Client: The target is a PARP-type domain-containing protein from a marine sediment metagenome: MQVNVNLKSKHGGSVDCHLETCLYGGQVEPGKAMFALARNTPKPPYDEMETVWFHPKCFLIWCLMAVEDNRGLDKESLELLEWLKTTEVLIHV

The starting design is a 73-residue minibinder: LNFSKKEILIFLAIFLVVVKEYGEKMKPGDVVEVNIEMNGKKVRMFIEFGKDISPKGISKEIVEKLKNFLKNQ

How does it sit?

Consultant: All structures and binding effects here are computed predictions, not measurements. The binder's first strand pairs with the target's Gln2 to Lys8, and its second with the target's Met34 to Ala38. Its first helix lies against a hydrophobic target surface including Leu37, Phe59 and Trp62, while its second meets the target's Glu76, Leu80 and Trp83. Each trial mutates the best binder so far, the parent.

Client: What is the net effect on binding of Glu48→Arg?

Consultant: A predicted gain, so this becomes the parent. This second-strand position trades a salt bridge with target Lys10 for hydrogen bonds to the backbone of target Glu29 and Lys32. Arginine's long reach and hydrogen-bond donors probably suit that loop's carbonyls.

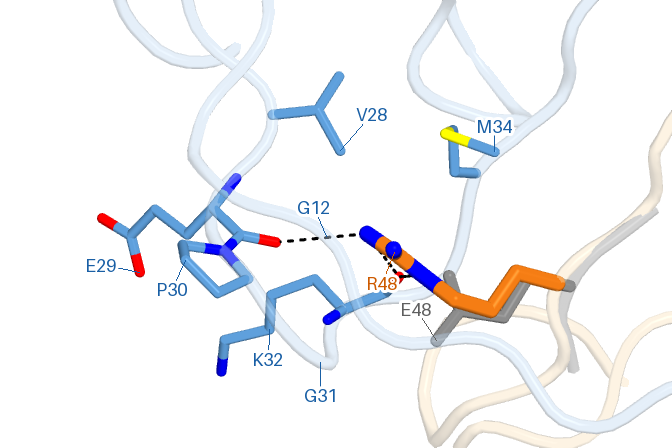
Glu48→Arg near target Glu29, Lys32 and Met34, with the old side chain gray, the new orange and target residues blue. Only one of the repeated predictions is pictured each time, with dashes for its possible hydrogen bonds; the text follows the consensus of the predictions, so the two can differ.

Client: Tighter or looser after Lys65→Tyr?

Consultant: Far looser, by prediction. Lysine on the second helix rests against target Trp83, whereas tyrosine meets target Ile61 and Leu64. Binder Lys5 also loses its bonds to target Asp69 and Arg71, suggesting that the binder shifts.

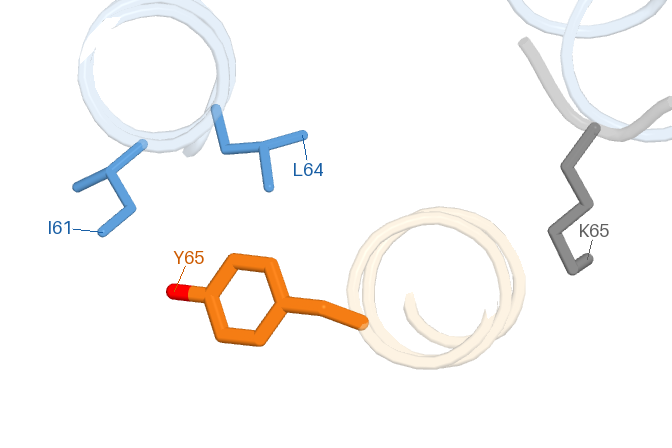
Lys65→Tyr with target Ile61 and Leu64, the old binder laid onto the new pose.

Client: Relative to the parent, is Asp52→Glu a tighter or looser binder?

Consultant: Neither; predicted affinity is about the same. Aspartate in this loop only grazes the target. Glutamate reaches target Lys32 for a salt bridge and bonds to target Ala33's backbone, without evident benefit.

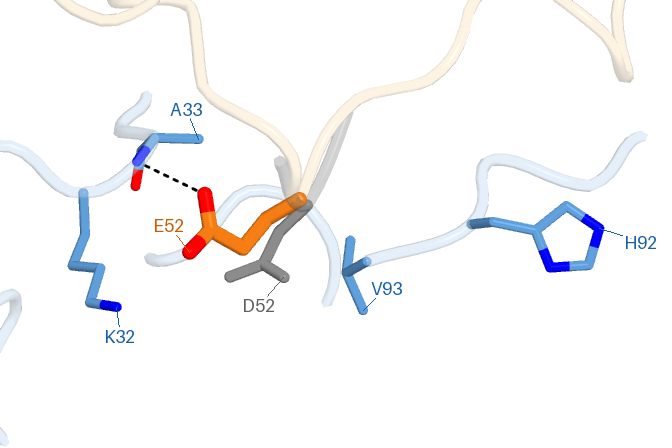
Asp52→Glu beside target Lys32 and Ala33.

Client: What is the net effect of Asp30→Ser, Glu33→Ala and Lys65→Leu?

Consultant: A large predicted loss. Position 30 hardly engages either way, but alanine removes the first strand's salt bridge to target Lys8. Leucine, like tyrosine, leaves target Trp83. The blame cannot be assigned to one mutation.

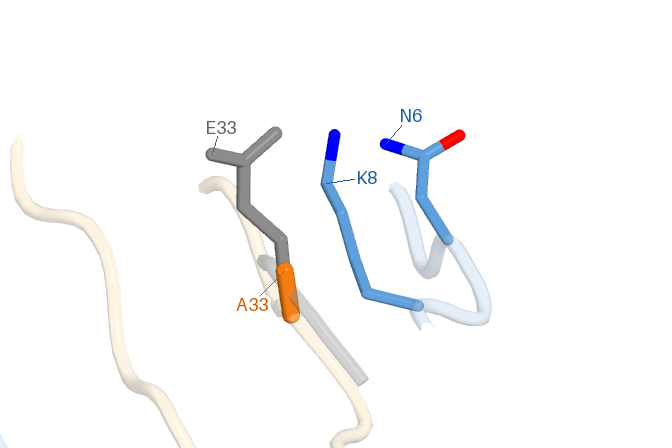
Glu33→Ala beside target Asn6 and Lys8.

Client: Tighter or looser with Lys65→Phe?

Consultant: Looser in the model. Phenylalanine also abandons target Trp83, for target Leu60 and Leu64. Hydrophobic replacements here seem to draw the helix toward a different patch.

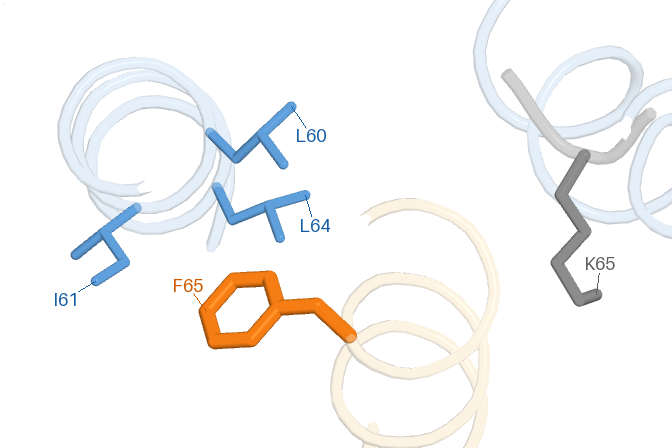
Lys65→Phe with target Leu60, Ile61 and Leu64, the old binder laid onto the new pose.

Client: How does Asn68→Asp compare with the parent?

Consultant: Expected affinity is much the same. Either side chain on the second helix only brushes target Glu76, so the added charge probably matters little.

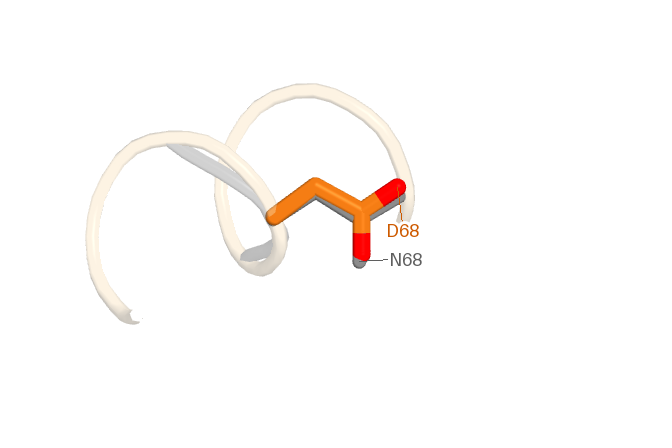
Asn68→Asp, with no target residue close enough to draw.

Client: What does Arg44→Lys do to binding overall?

Consultant: No net effect is predicted. The second strand keeps its backbone pairing with target Ala38 and its positive charge, and lysine's added contact with target Met49 brings no apparent gain.

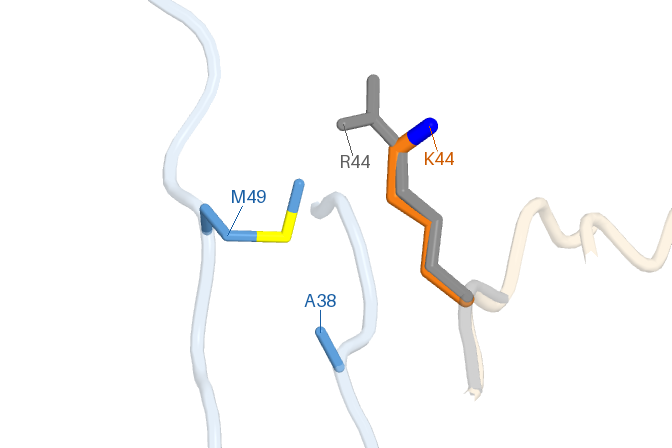
Arg44→Lys beside target Ala38 and Met49.

Client: Tighter or looser after Glu37→Ile, Met45→Phe and Phe69→Ile?

Consultant: Looser, as modelled. Position 37 loses its strand pairing with target Gln2, and position 69 keeps target Glu76 and Leu80 but loses Ser77. These losses may outweigh the new contact between binder Phe45 and target Leu37.

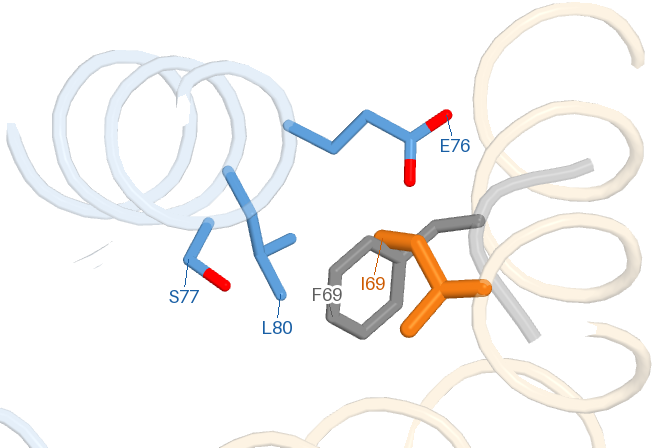
Phe69→Ile beside target Glu76, Ser77 and Leu80.

Client: Does Val34→Leu bind more tightly or loosely than the parent?

Consultant: Neither, by prediction. Valine on the first strand touches target Val5, and leucine also reaches target Val3. Either aliphatic side chain seems adequate.

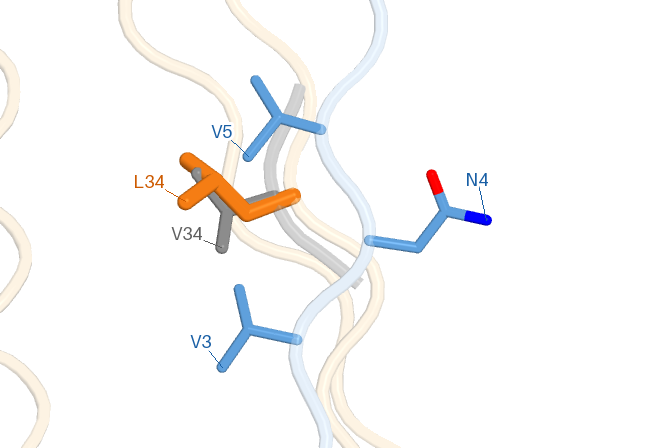
Val34→Leu beside target Val3 and Val5.

Client: And the net effect of Leu1→Tyr?

Consultant: A computed loss. At the binder's tip, tyrosine keeps leucine's contacts with target Glu50 and Val52 and adds hydrogen bonds to the target backbone at Leu37, Arg39 and Glu50. The contacts don't explain this result.

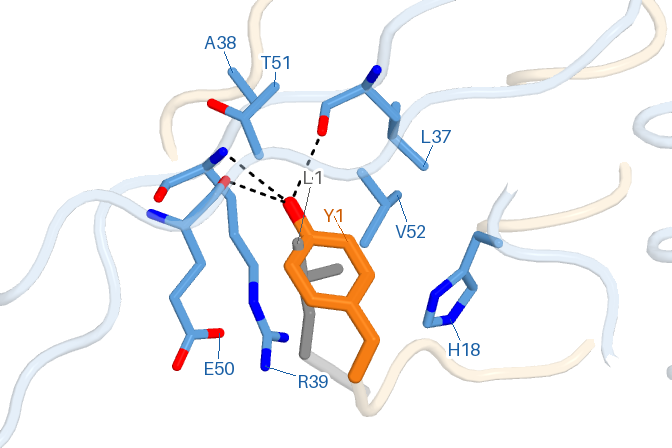
Leu1→Tyr among target Leu37, Arg39, Glu50 and Val52.

Client: Tighter or looser after Asn35→Val?

Consultant: Neither, really, in the prediction. This first-strand residue pairs with target Asn4 through its backbone, which valine does too.

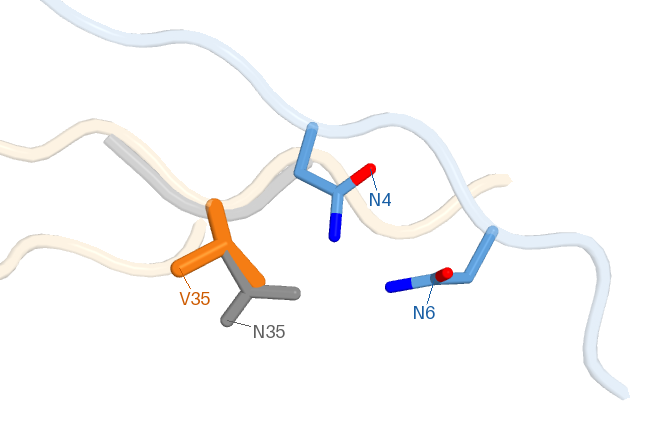
Asn35→Val beside target Asn4 and Asn6.

Client: Against the parent, how does the variant with Glu37→Asn, Phe46→Gln and Ile62→Lys bind?

Consultant: More tightly, by prediction, and it becomes the parent. Asn37 preserves the pairing with target Gln2. Gln46 gives up phenylalanine's packing against target Ala36 but keeps the backbone pairing and adds a hydrogen bond to target Lys10. On the second helix, position 62 moves from target Thr87 to Trp83 and Val89, plausibly using lysine's long hydrocarbon stem. No mutation can be credited alone.

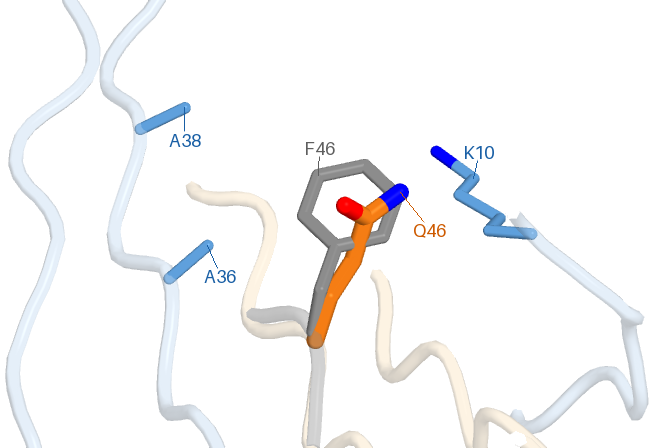
Phe46→Gln beside target Lys10, Ala36 and Ala38.

Client: What is the net effect of Phe11→Trp, Glu33→Asp and Val34→Pro?

Consultant: A large predicted loss. Either ring at position 11 meets target Leu37. However, position 33 loses its salt bridge to target Lys8 and pairs with target Asn4 instead of Asn6, while position 34 leaves target Val5. Proline lacks a backbone amide hydrogen and suits strands poorly, so it may contribute to this slipped register.

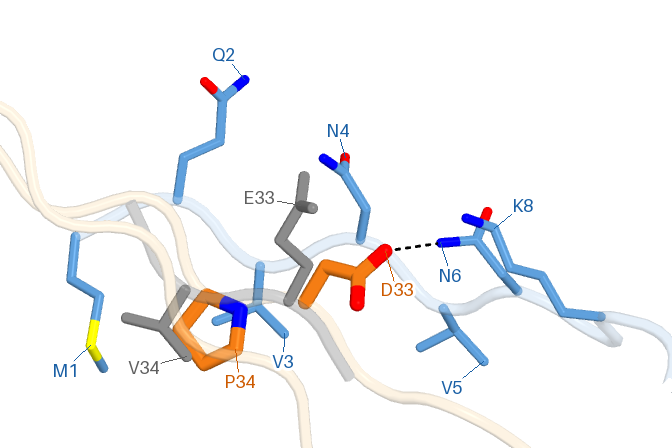
Glu33→Asp and Val34→Pro along target Met1 to Asn6 and Lys8.

Client: Tighter or looser with Ile8→Phe?

Consultant: Looser, the model says. Both side chains on the first helix sit against target Trp62, Cys63 and Ala66. The ring may fit less comfortably, but the contacts show no clear cause.

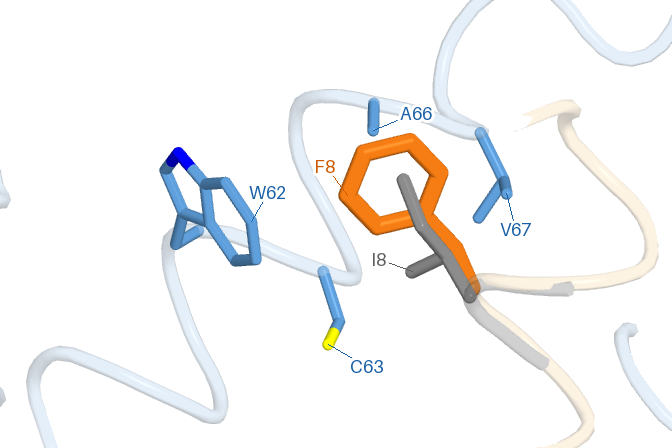
Ile8→Phe against target Trp62, Cys63 and Ala66.

Client: How do Phe3→Leu, Val43→Lys and Gln46→Val together compare with the parent?

Consultant: Predicted binding is far looser. Leucine largely loses the ring's packing against target Leu37 and Arg39. Lysine brings a positive charge near that same arginine, where valine made little contact, and position 46 loses its hydrogen bond to target Lys10. Each could contribute.

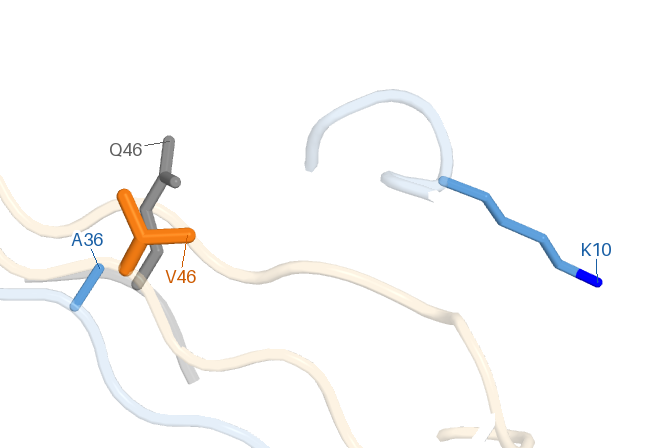
Gln46→Val beside target Lys10 and Ala36.

Client: What do Phe11→Tyr, Tyr22→Phe and Lys62→Glu do overall?

Consultant: No net change is expected. The first helix's swapped rings keep their target partners, Leu37 for position 11 and Val5 and Leu7 for position 22. Glutamate retains target Trp83 and Val89 and bonds to Thr87, suggesting that position 62 need not be positive.

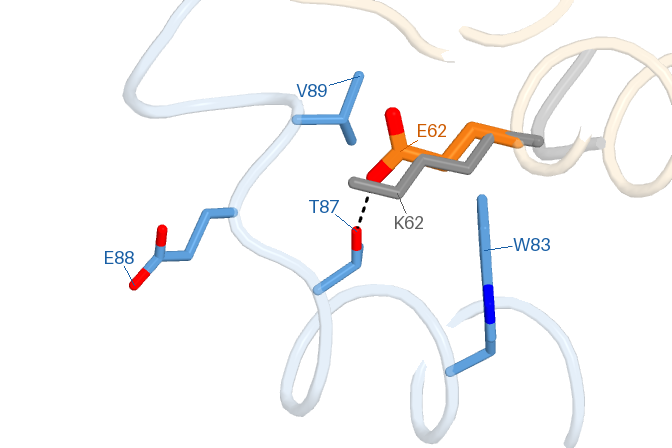
Lys62→Glu beside target Trp83, Thr87 and Val89.

Client: Tighter or looser after Lys5→Arg, Leu9→Gln and Gly50→Glu?

Consultant: Looser, as computed. On the first helix, arginine trades lysine's bonds to target Asp69 and Arg71 for one to Asn70. Glutamine bonds to target Ser77 but gives up leucine's hydrophobic contacts with target Val67 and Leu73. Glutamate adds loop contacts with target Gly31 to Ala33, apparently without compensating.

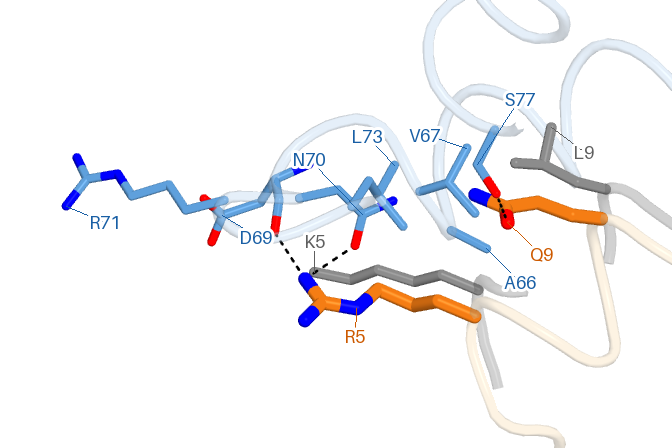
Lys5→Arg and Leu9→Gln near target Val67, Asp69, Asn70, Leu73 and Ser77.

Client: Is Leu66→Val tighter or looser than the parent?

Consultant: Looser in the prediction. Leucine reaches target Trp83, while valine merely skims target Leu80. Its shorter reach and poorer fit to helices may both matter.

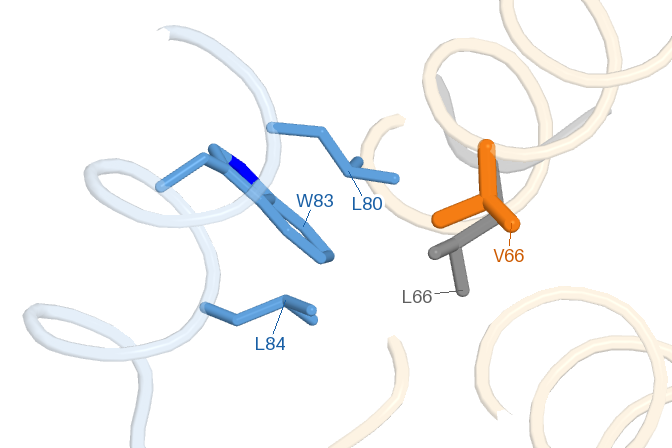
Leu66→Val near target Leu80, Trp83 and Leu84.

Client: What is the net effect of Lys42→Glu?

Consultant: Essentially none is predicted. This second-strand residue pairs with target Asn40 through its backbone, and the pairing survives the charge reversal.

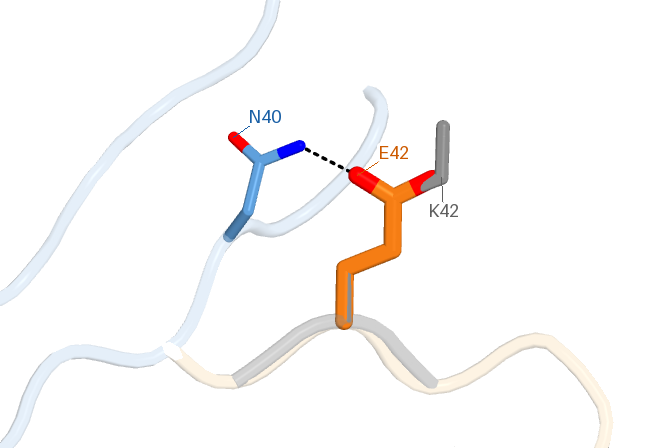
Lys42→Glu beside target Asn40.

Client: Which design is best overall?

Consultant: The one carrying Glu37→Asn, Phe46→Gln, Glu48→Arg and Ile62→Lys. It is predicted to bind far better than the start, with a confidently modelled interface: LNFSKKEILIFLAIFLVVVKEYGEKMKPGDVVEVNINMNGKKVRMQIRFGKDISPKGISKEKVEKLKNFLKNQ

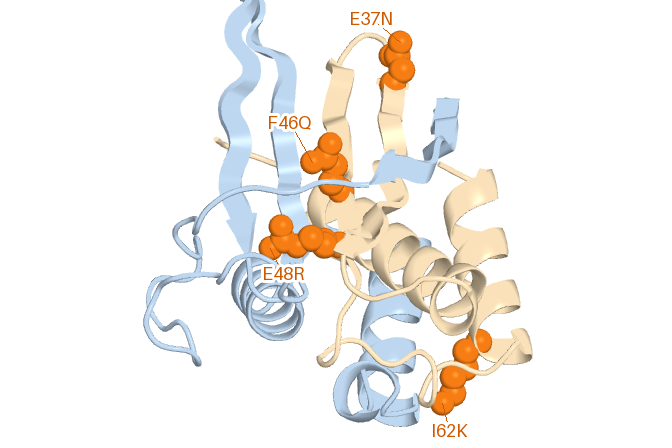
The final complex, with the target pale blue, the binder pale orange and side chains that differ from the start as orange spheres.

Client: So what does this target want from a binder?

Consultant: The predictions favor two binder strands paired in register with the target's. Positions 35, 42 and 44 work mainly through their backbones and tolerate the swaps tried. Side chains look more important at 48, where arginine reaches the target's loop backbone, and possibly at 33 and 46, where glutamate and glutamine meet target lysines.

Elsewhere on the binder, they favor leucine over tyrosine at 1, isoleucine over phenylalanine at 8, and Lys65 and Leu66 against target Trp83. Combined mutations give weaker support to a ring at 3, lysine at 5, leucine at 9 and a long side chain of either charge at 62.

They disfavor hydrophobic replacements at 65 and a shorter side chain at 66, and probably proline in the first strand or extra positive charge beside target Arg39. Added contacts alone do not reliably improve predicted binding.